# Editing a minibinder against glycine hydroxymethyltransferase

The binder covers a surface of helices, short strands and loops on glycine hydroxymethyltransferase from Pentapetalae, where hydrophobic patches lie among charged side chains. Every structure and binding outcome here comes from computation, not experiment.

Target sequence: MILKTRSTSLFFHNHQIGALAVGLKQAASPAFKAYAKQVRANAVAVGKYLMSKDYTIVTGGTENHLVLWDLRPLGLTGNKVEKLCDLCHITLNKNAVFGDSSALSPGGVRIGTPAMTSRGLLEKDFEQIAEFLHRAVTITLKIQTEHGKPLNDFNKGLVNNKEIEELKADVEKFASSFDMPGFSVSDMKYKD

Starting binder sequence: RIMLNPQSSDDPDVRRYGAIMDQILSKFFDPNGEPIPGADEDPEVKRLMDELEATAERYARRNQ

Here is the predicted structure of the unmutated complex.
């Protein structure tokens, strides 16, 4: 199954979206069914990893490609984690959770697995992504403890932060391994 | 960059791809990743799949 391989055409055509090489003609096609199952398996892997760190994970109900992470038990907001992750070149989205007191300060984040699954990443790769997210939250907590909960004070801790720069470097090294120039499009024919 | 939310991308084709994929996965697949009954006969699923492919091809051509 081409979704279980890290096809080089996916990596060269689109490091952000890689669906072209999957050949998704119909939702019921064997290729798209395998892709949808891999997307779900990857979301499960992220959720399991984060639960192993005692984080509060709320699955996405009818949306099995999403992991909802409730940050309120940590005393964090989704916007702080989203902002720190963006500095580390991780794009995710803040997300309201049940019981939020303000729509302007969402209590969680949403983690979607389709885009990186389209690039050929598997459960083990998503465990590494979850480890990066764990580090990001750990750094976010440290900054909030050292600088305070008000957003203006928190933002001061983002400036020239060595731990953020170290995480960013690790994220970029990891992500570039799926875009390495040594990968070539071996052929245009579809692979099993 | 690790993309866990393509719908916040600066690239309109990446945003469109993400939006279409969310619709397909949320509306036409069950929690086990199997297509719901009738998905392969639904004209909307076919339209979404065609649009998804066209969006990905357009993006790939721009970034070759």
């Amino acid at each position: 199954m081409i979704l279980k391989t890290r096809s080089t055409s996916l990596f060269f055509h689109n490091h952000q979206i890689g669906a072209l090489a999957v050949g998704l003609k119909q939702a019921a096609s064997p290729a798209f069914k395998a892709y949808a199952k891999q997307v779900r398996a990857n979301a499960v892997a992220v959720g399991k990893y984060l639960m192993s760190k005692d984080y509060t994970i709320v699955t996405g109900g009818t949306e099995n490609h999403l992991v909802l992470w409730d940050l309120r038990p940590l005393g964090l907001t989704g916007n702080k984690v989203e902002k720190l992750c963006d500095l580390c070149h991780i794009t995710l989205n803040k997300n309201a959770v049940f019981g939020d007191s303000s729509a302007l300060s969402p209590g969680g984040v949403r983690i979607g697995t389709p885009a990186m699954t389209s690039r050929g990443l598997l459960e083990k790769d998503f465990e590494q992504i979850a480890e990066f997210l764990h580090r990001a939250v750990t750094i976010t907590l440290k900054i909030q403890t050292e600088h305070g909960k008000p957003l203006n004070d928190f933002n001061k801790g983002l400036v020239n932060n060595k731990e953020i720069e170290e995480l960013k470097a690790d994220v970029e090294k990891f992500a570039s391994s799926f875009d390495m120039p040594g990968f070539s499009v071996s052929d245009m024919k579809y692979k099993d | 960059r690790i993309m866990l939310n393509p719908q916040s991308s600066d690239d309109p084709d990446v945003r469109r791809y993400g939006a279409i994929m969310d619709q397909i996965l949320s509306k036409f697949f069950d929690p086990n990743g199997e297509p719901i009954p009738g998905a392969d006969e639904d004209p909307e699923v076919k339209r979404l799949m065609d649009e998804l492919e066209a969006t990905a091809e357009r993006y790939a051509r721009r970034n070759q």

The 64-residue binder lays its N-terminal loop along the target around Thr91. Its first helix, middle loop and second helix gather around target Phe32. Each variant is compared with the template, the best design so far. Edited residues are the binder's, and the partners they contact are the target's.

## p.Pro35Leu and p.Glu53Gln

Is predicted binding lost with p.Pro35Leu and p.Glu53Gln? No, it is gained. In the middle loop, Leu35 keeps proline's contacts with target Ala28 and Lys33 and adds Ala27. In the second helix, Gln53 gives up a salt bridge to Lys25 and rests against Ala21. Broader hydrophobic contact may outweigh the lost charge pair. Both edits enter the template.

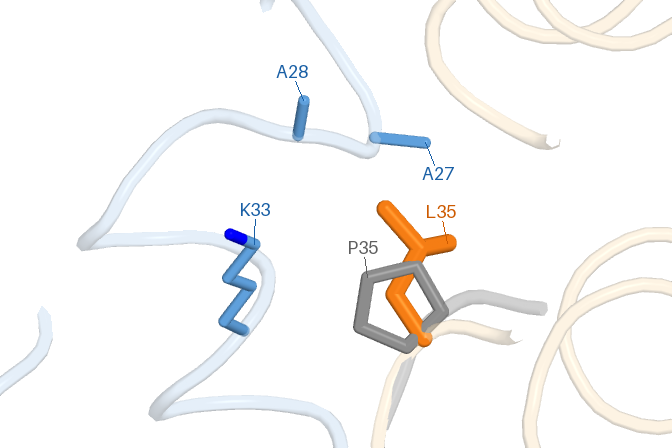
p.Pro35Leu beside target Ala27, Ala28 and Lys33, with the old side chain gray, the new one orange and target residues blue. Each close-up shows one of several predicted models, with close polar atoms joined by dashes; the text counts only contacts that most of the models share.

## p.Tyr59Gln and p.Ala60Ile

Is the p.Tyr59Gln, p.Ala60Ile variant predicted to bind worse than the template? No, they are comparable. Late in the second helix, Gln59 only brushes target Ile17, where tyrosine packed, while the bulkier Ile60 reaches Gly18. These small changes may cancel, and neither is kept.

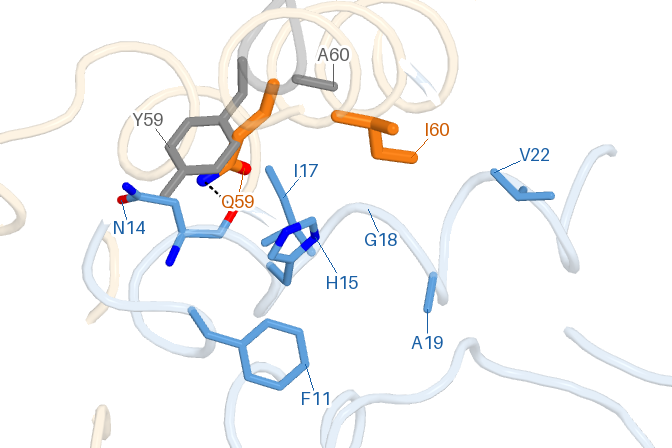
p.Tyr59Gln and p.Ala60Ile with target Phe11, Asn14, Ile17 and Gly18.

## p.Gln7Glu and p.Ser8Lys

Do p.Gln7Glu and p.Ser8Lys render the binder less effective in the model? No, equally effective. Both N-terminal loop positions go from glancing contact to salt bridges, Glu7 with target Arg110 and Lys8 with Glu82. Binder Asn5, however, loses its hydrogen bond to Arg110, and exposed charge pairs often gain little over contact with water. The template stands.

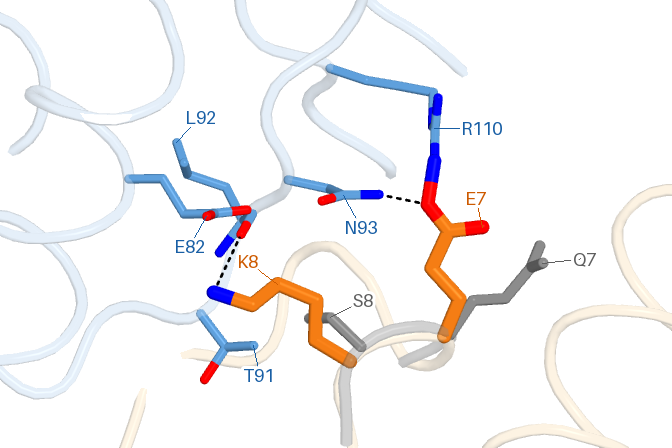
p.Gln7Glu and p.Ser8Lys with target Glu82, Asn93 and Arg110.

## p.Met21Gln and p.Asp22Glu

Do p.Met21Gln and p.Asp22Glu make this a weaker predicted binder? Yes, weaker. In the first helix, Met21 lies against target Phe32, Tyr35 and Pro114, whereas Gln21 offers only a hydrogen bond to Tyr35. Glu22 trades aspartate's hydrogen bond to His65 for packing and a salt bridge to Arg110, which binder Asn5 releases. A polar amide probably suits the hydrophobic patch poorly, though either edit could be responsible. Both are dropped.

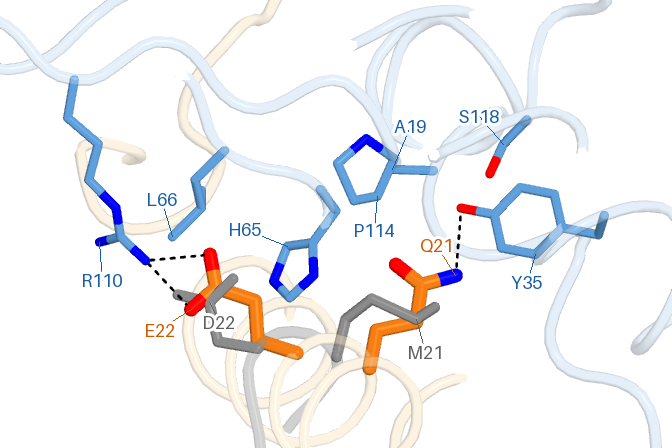
p.Met21Gln and p.Asp22Glu with target Tyr35, His65, Arg110 and Pro114.

## p.Arg1Glu and p.Phe29Leu

How do p.Arg1Glu and p.Phe29Leu look for predicted binding? Unremarkable, with binding about the same. Reversing the N-terminal residue's charge removes its salt bridge to target Asp86. In the middle loop, Leu29 leaves Phe32 and Ala36 for Asn64. The pose shifts, and binder Phe28 meets target Phe32 as binder Met21 and Leu25 leave it, perhaps compensating. Neither edit is kept.

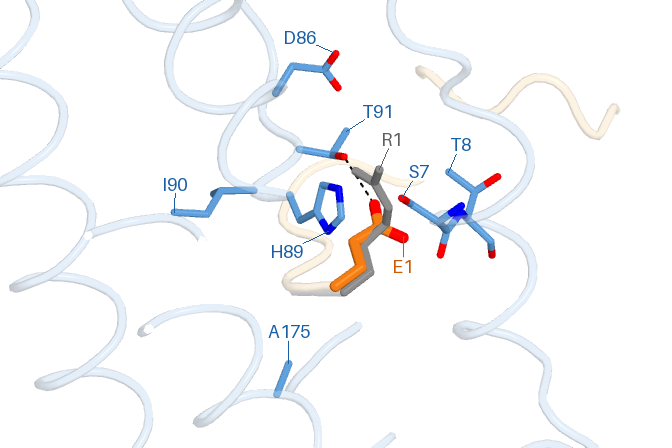
p.Arg1Glu with target Asp86, His89 and Thr91.

## p.Thr55Val and p.Tyr59Pro

Is the binder predicted to be worse than the template after p.Thr55Val and p.Tyr59Pro? No, it binds about the same. In the second helix, Val55 finds target Phe12, where threonine had no steady partner, while Pro59 loses tyrosine's contact with Ile17. Even helix-breaking proline is tolerated, suggesting that this end contributes little. The template is unchanged.

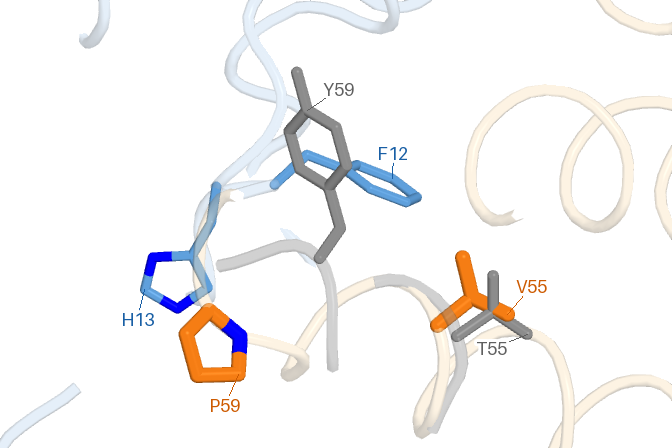
p.Thr55Val and p.Tyr59Pro with target Phe12 and His13, the old binder laid onto the new pose.

## p.Asn5Ala, p.Leu25Phe, p.Asn32Glu and p.Asp40Glu

Is modelled binding lost with p.Asn5Ala, p.Leu25Phe, p.Asn32Glu and p.Asp40Glu? No, it improves. In the first helix, Phe25 retains leucine's contacts with target Ala36, His65 and Pro114, and exchanges Phe32 for Tyr35 and Val39, while binder Met21 loses some packing. Ala5 keeps its backbone pairing with Thr91 but cannot hydrogen-bond to Arg110. The middle-loop glutamates change little. The larger ring plausibly fills the hydrophobic surface better, but no edit is isolated. All four are carried forward.

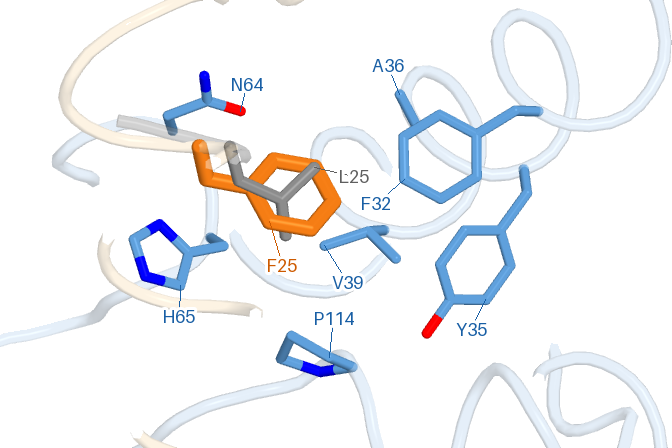
p.Leu25Phe with target Phe32, Tyr35, Ala36, Val39, His65 and Pro114.

## p.Ser8Lys and p.Pro31Gly

Is the p.Ser8Lys, p.Pro31Gly variant worse than the template in predicted binding? No, it is better. Lys8 replaces serine's hydrogen bond to target Asn93 with packing and a salt bridge to Glu82, despite nearing the like-charged Lys94. Gly31 preserves the middle loop's backbone bond to Arg40. Binder Tyr17 gains hydrogen bonds to Tyr35 and the Pro114 backbone. Lys8 brought no gain in its earlier pairing, so glycine's flexibility or the changed background may matter. Both join the template.

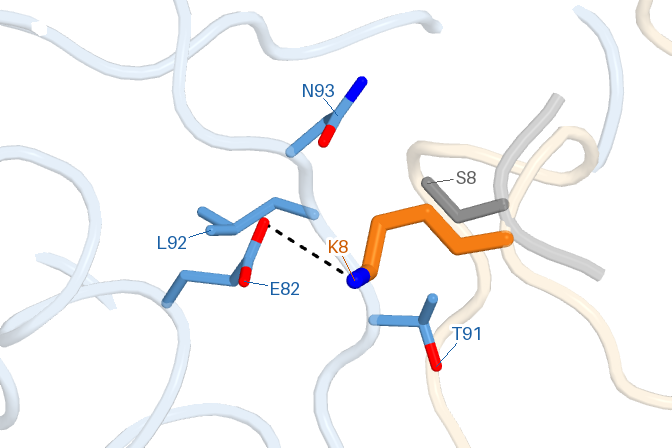
p.Ser8Lys with target Glu82, Thr91, Leu92 and Asn93.

## p.Gln7Glu and p.Ser26Thr

Are p.Gln7Glu and p.Ser26Thr expected to render the binder less effective? No, it is equally effective. Glu7 again bonds to target Asn93 and Arg110, while Thr26 in the first helix, like serine, only grazes His65. The added polar contacts seem insufficient here, and neither edit is kept.

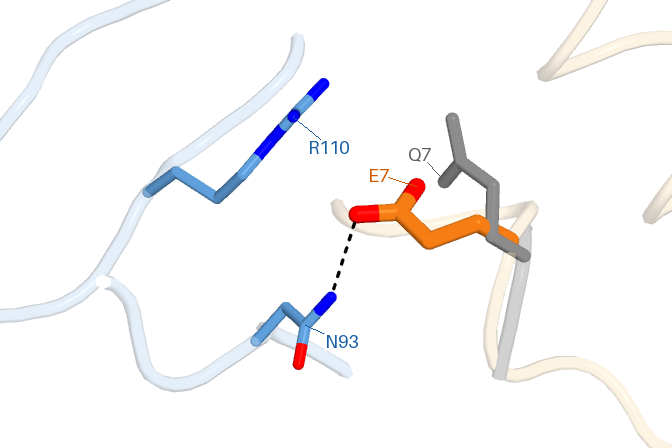
p.Gln7Glu with target Asn93 and Arg110.

## p.Phe25Gly and p.Glu32Gln

Do p.Phe25Gly and p.Glu32Gln make the predicted binding weaker? Yes, far weaker. Gly25 abandons the ring's packing against target Tyr35, Ala36, Val39, His65 and Pro114. Neutral Gln32 loses the salt bridge that glutamate makes to Arg40 in this template. Emptying a hydrophobic site with a residue that also destabilizes helices is the likelier cause. Both edits are discarded.

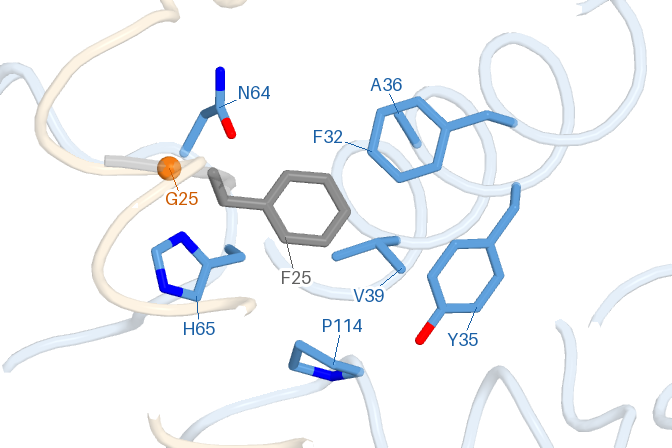
p.Phe25Gly with target Tyr35, Ala36, Val39, His65 and Pro114.

## p.Glu40Gln and p.Asn63Asp

How do p.Glu40Gln and p.Asn63Asp look for modelled binding? Poor, as binding deteriorates. Gln40 in the middle loop sits more closely against target Ala28 than glutamate does, and position 63, ending the second helix, has no steady partner before or after. The contacts do not explain the decline. The template stays.

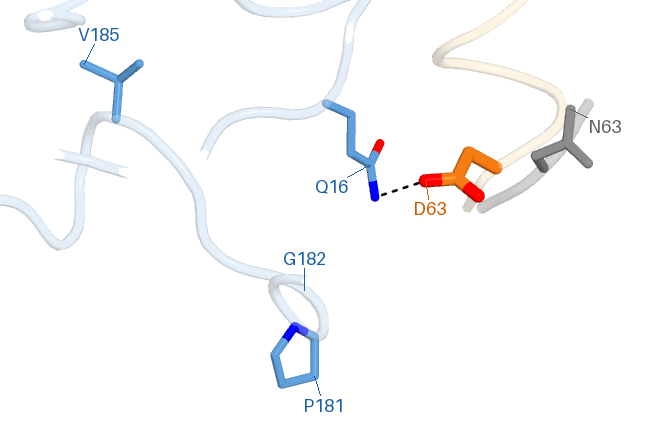
p.Asn63Asp with target Gln16, Pro181, Gly182 and Val185.

## p.Leu4Glu and p.Phe29Gly

Is this a worse predicted binder after p.Leu4Glu and p.Phe29Gly? Yes, much worse, and it can no longer be placed reliably on the target. In the template, Leu4 pairs its backbone with target Thr91 and Gly112 and nestles among Leu92, Ile111, Ile129 and Leu133, while Phe29 covers Phe32 and Ala36. Burying a carboxylate among hydrophobic residues is probably costly, and glycine removes further packing. Neither is kept.

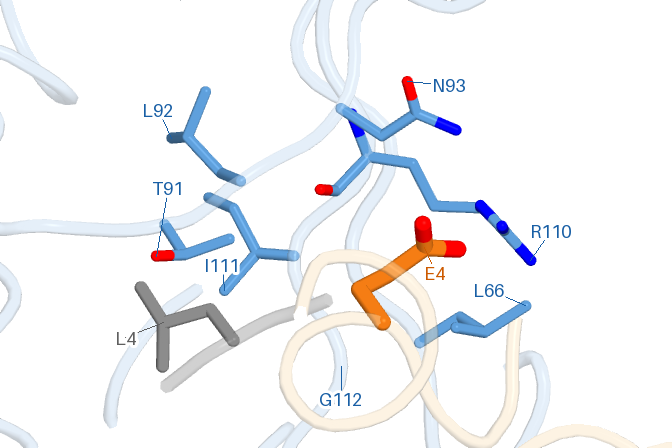
p.Leu4Glu with target Thr91, Leu92, Ile111 and Gly112, the variant laid onto the earlier design's pose.

## p.Met3Phe and p.Tyr17Met

Is predicted binding lost with p.Met3Phe and p.Tyr17Met? Yes, it declines sharply. In the N-terminal loop, Phe3 meets target His15 instead of methionine's partners, Thr91 and Ala115. In the first helix, Met17 lacks the hydroxyl for tyrosine's hydrogen bonds to Tyr35, Ser118 and the Pro114 backbone. Binder Met21 also loses Pro114. Either a poorly fitting ring or the missing bonds could account for this, and both edits are dropped.

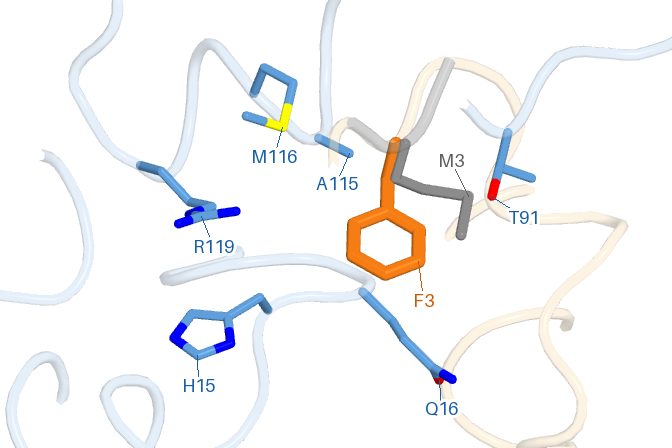
p.Met3Phe with target His15, Thr91 and Ala115.

## p.Phe29Met and p.Gln64Ala

Is the p.Phe29Met, p.Gln64Ala variant expected to bind worse than the template? No, they are comparable. Met29 loses phenylalanine's contact with target Phe32 and only skims Ala36 and Asn64. The binder's C-terminal residue has no steady partner either way. As with leucine earlier, the ring at 29 appears replaceable. The template stands.

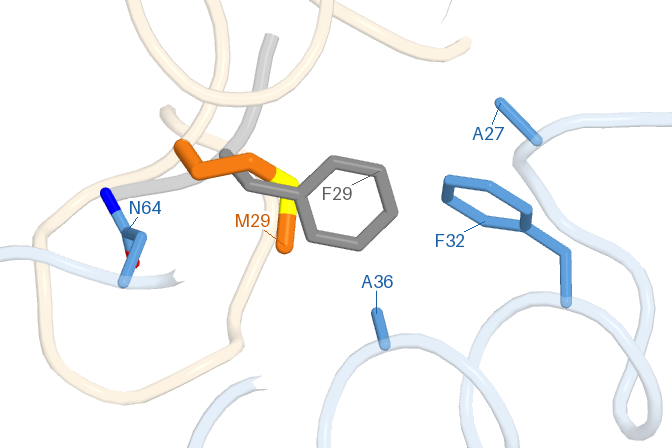
p.Phe29Met with target Ala27, Phe32, Ala36 and Asn64.

## p.Arg1Ser and p.Gln64Phe

Do p.Arg1Ser and p.Gln64Phe render the binder less effective in the prediction? No, equally effective. Ser1 stays against target His89 but loses the Asp86 salt bridge, which binder Lys8 takes up. Phe64 finds no lasting contact. Together with the glutamate variant, this suggests that arginine at position 1 is dispensable. Neither edit is adopted.

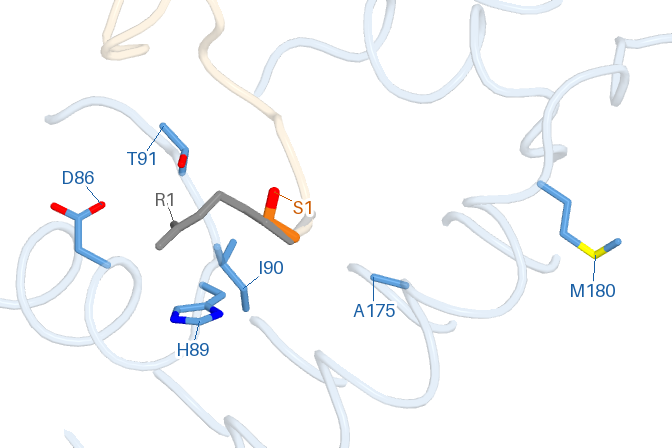
p.Arg1Ser with target Asp86, His89 and Thr91.

## p.Gln7Glu and p.Gly33Met

Do p.Gln7Glu and p.Gly33Met make this a weaker binder in the model? No, a stronger one. Where the middle loop's glycine hardly reached the target, Met33 lies against Ala36, Val39, Arg40 and Asn64. Glu7 bonds to Asn93 and Arg110, and binder Phe25 gains target Phe32, although binder Glu32 loses its salt bridge. Because Glu7 appeared in two neutral variants, the new methionine packing is the likelier, though unproven, source. Both are carried forward.

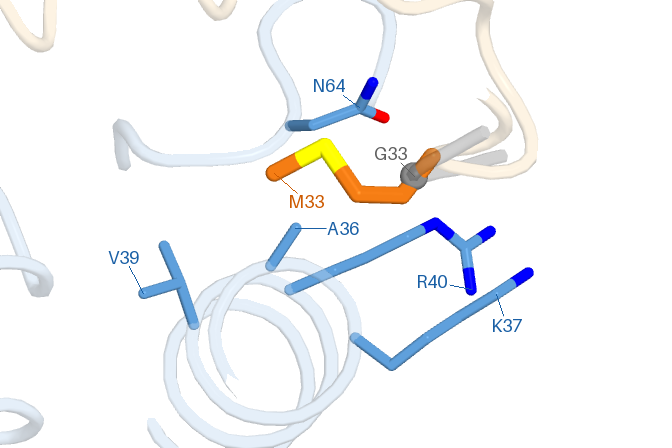
p.Gly33Met with target Ala36, Lys37, Val39, Arg40 and Asn64.

## p.Glu7Leu and p.Asp22Glu

How do p.Glu7Leu and p.Asp22Glu look for predicted binding? Very poor, with no dependable pose. Leucine cannot make Glu7's polar bonds to target Asn93 and Arg110, and the longer Glu22 may disrupt aspartate's hydrogen bond to His65, as it did before. Earlier templates manage with glutamine at 7, so the lost salt bridge alone seems an insufficient explanation. Both edits are discarded.

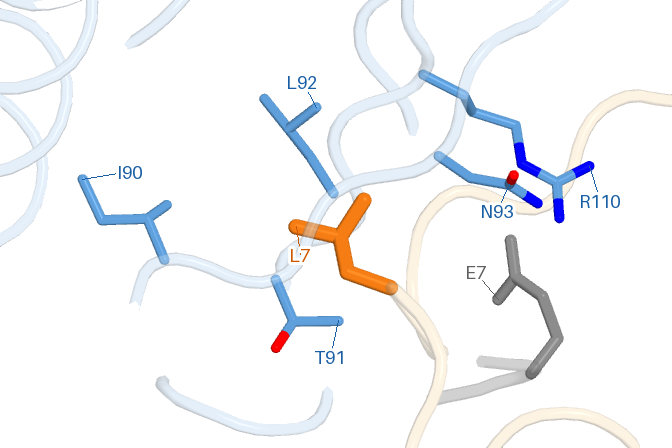
p.Glu7Leu with target Thr91, Asn93 and Arg110, the variant laid onto the earlier design's pose.

## The resulting design

The best design is the template made by adding p.Gln7Glu and p.Gly33Met. It also carries p.Asn5Ala, p.Ser8Lys, p.Leu25Phe, p.Pro31Gly, p.Asn32Glu, p.Pro35Leu, p.Asp40Glu and p.Glu53Gln. It is predicted to bind far better than the starting design, with a confidently modelled interface.

Final binder sequence: RIMLAPEKSDDPDVRRYGAIMDQIFSKFFDGEMELIPGAEEDPEVKRLMDELQATAERYARRNQ

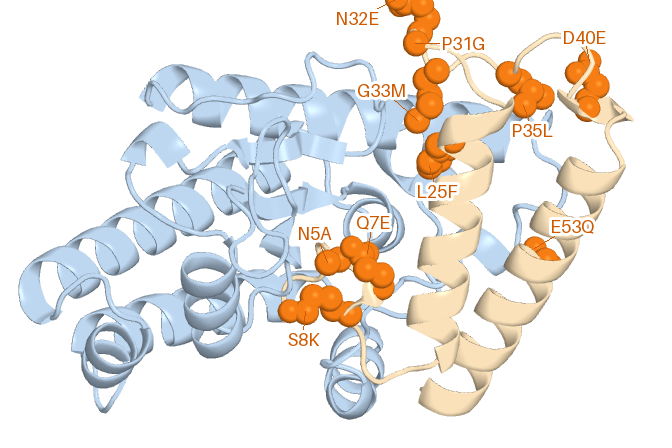
The whole final complex, with the target pale blue, the binder pale orange and side chains that differ from the start as orange spheres.

## What this target wants from a binder

The predictions favor an N-terminal segment that pairs its backbone with target His89, Thr91 and Gly112 and buries aliphatic side chains at binder positions 2 and 4. They also favor hydrophobic cover around target Phe32, Tyr35, Ala36, Val39 and Pro114, supplied by binder Met21, Phe25 and Met33, with Leu35 against target Ala27 and Ala28.

The favored design keeps binder Met3 against target Ala115, and hydrogen bonds from binder Tyr17 and Asp22 to target Tyr35 and His65, respectively. Binder Glu7 and Lys8 complement target Arg110 and Glu82, though such salt bridges do not reliably improve predicted binding. Binder positions 1, 59 and 64 tolerate varied side chains, and 29 accepts other hydrophobic ones.

Since edits always come in groups, the warnings are inferences. The predictions argue against a charge at binder position 4, a polar residue at 21, glycine at 25 and lengthening Asp22. They also disfavor a ring at 3 combined with losing Tyr17, and leucine at 7 combined with Glu22.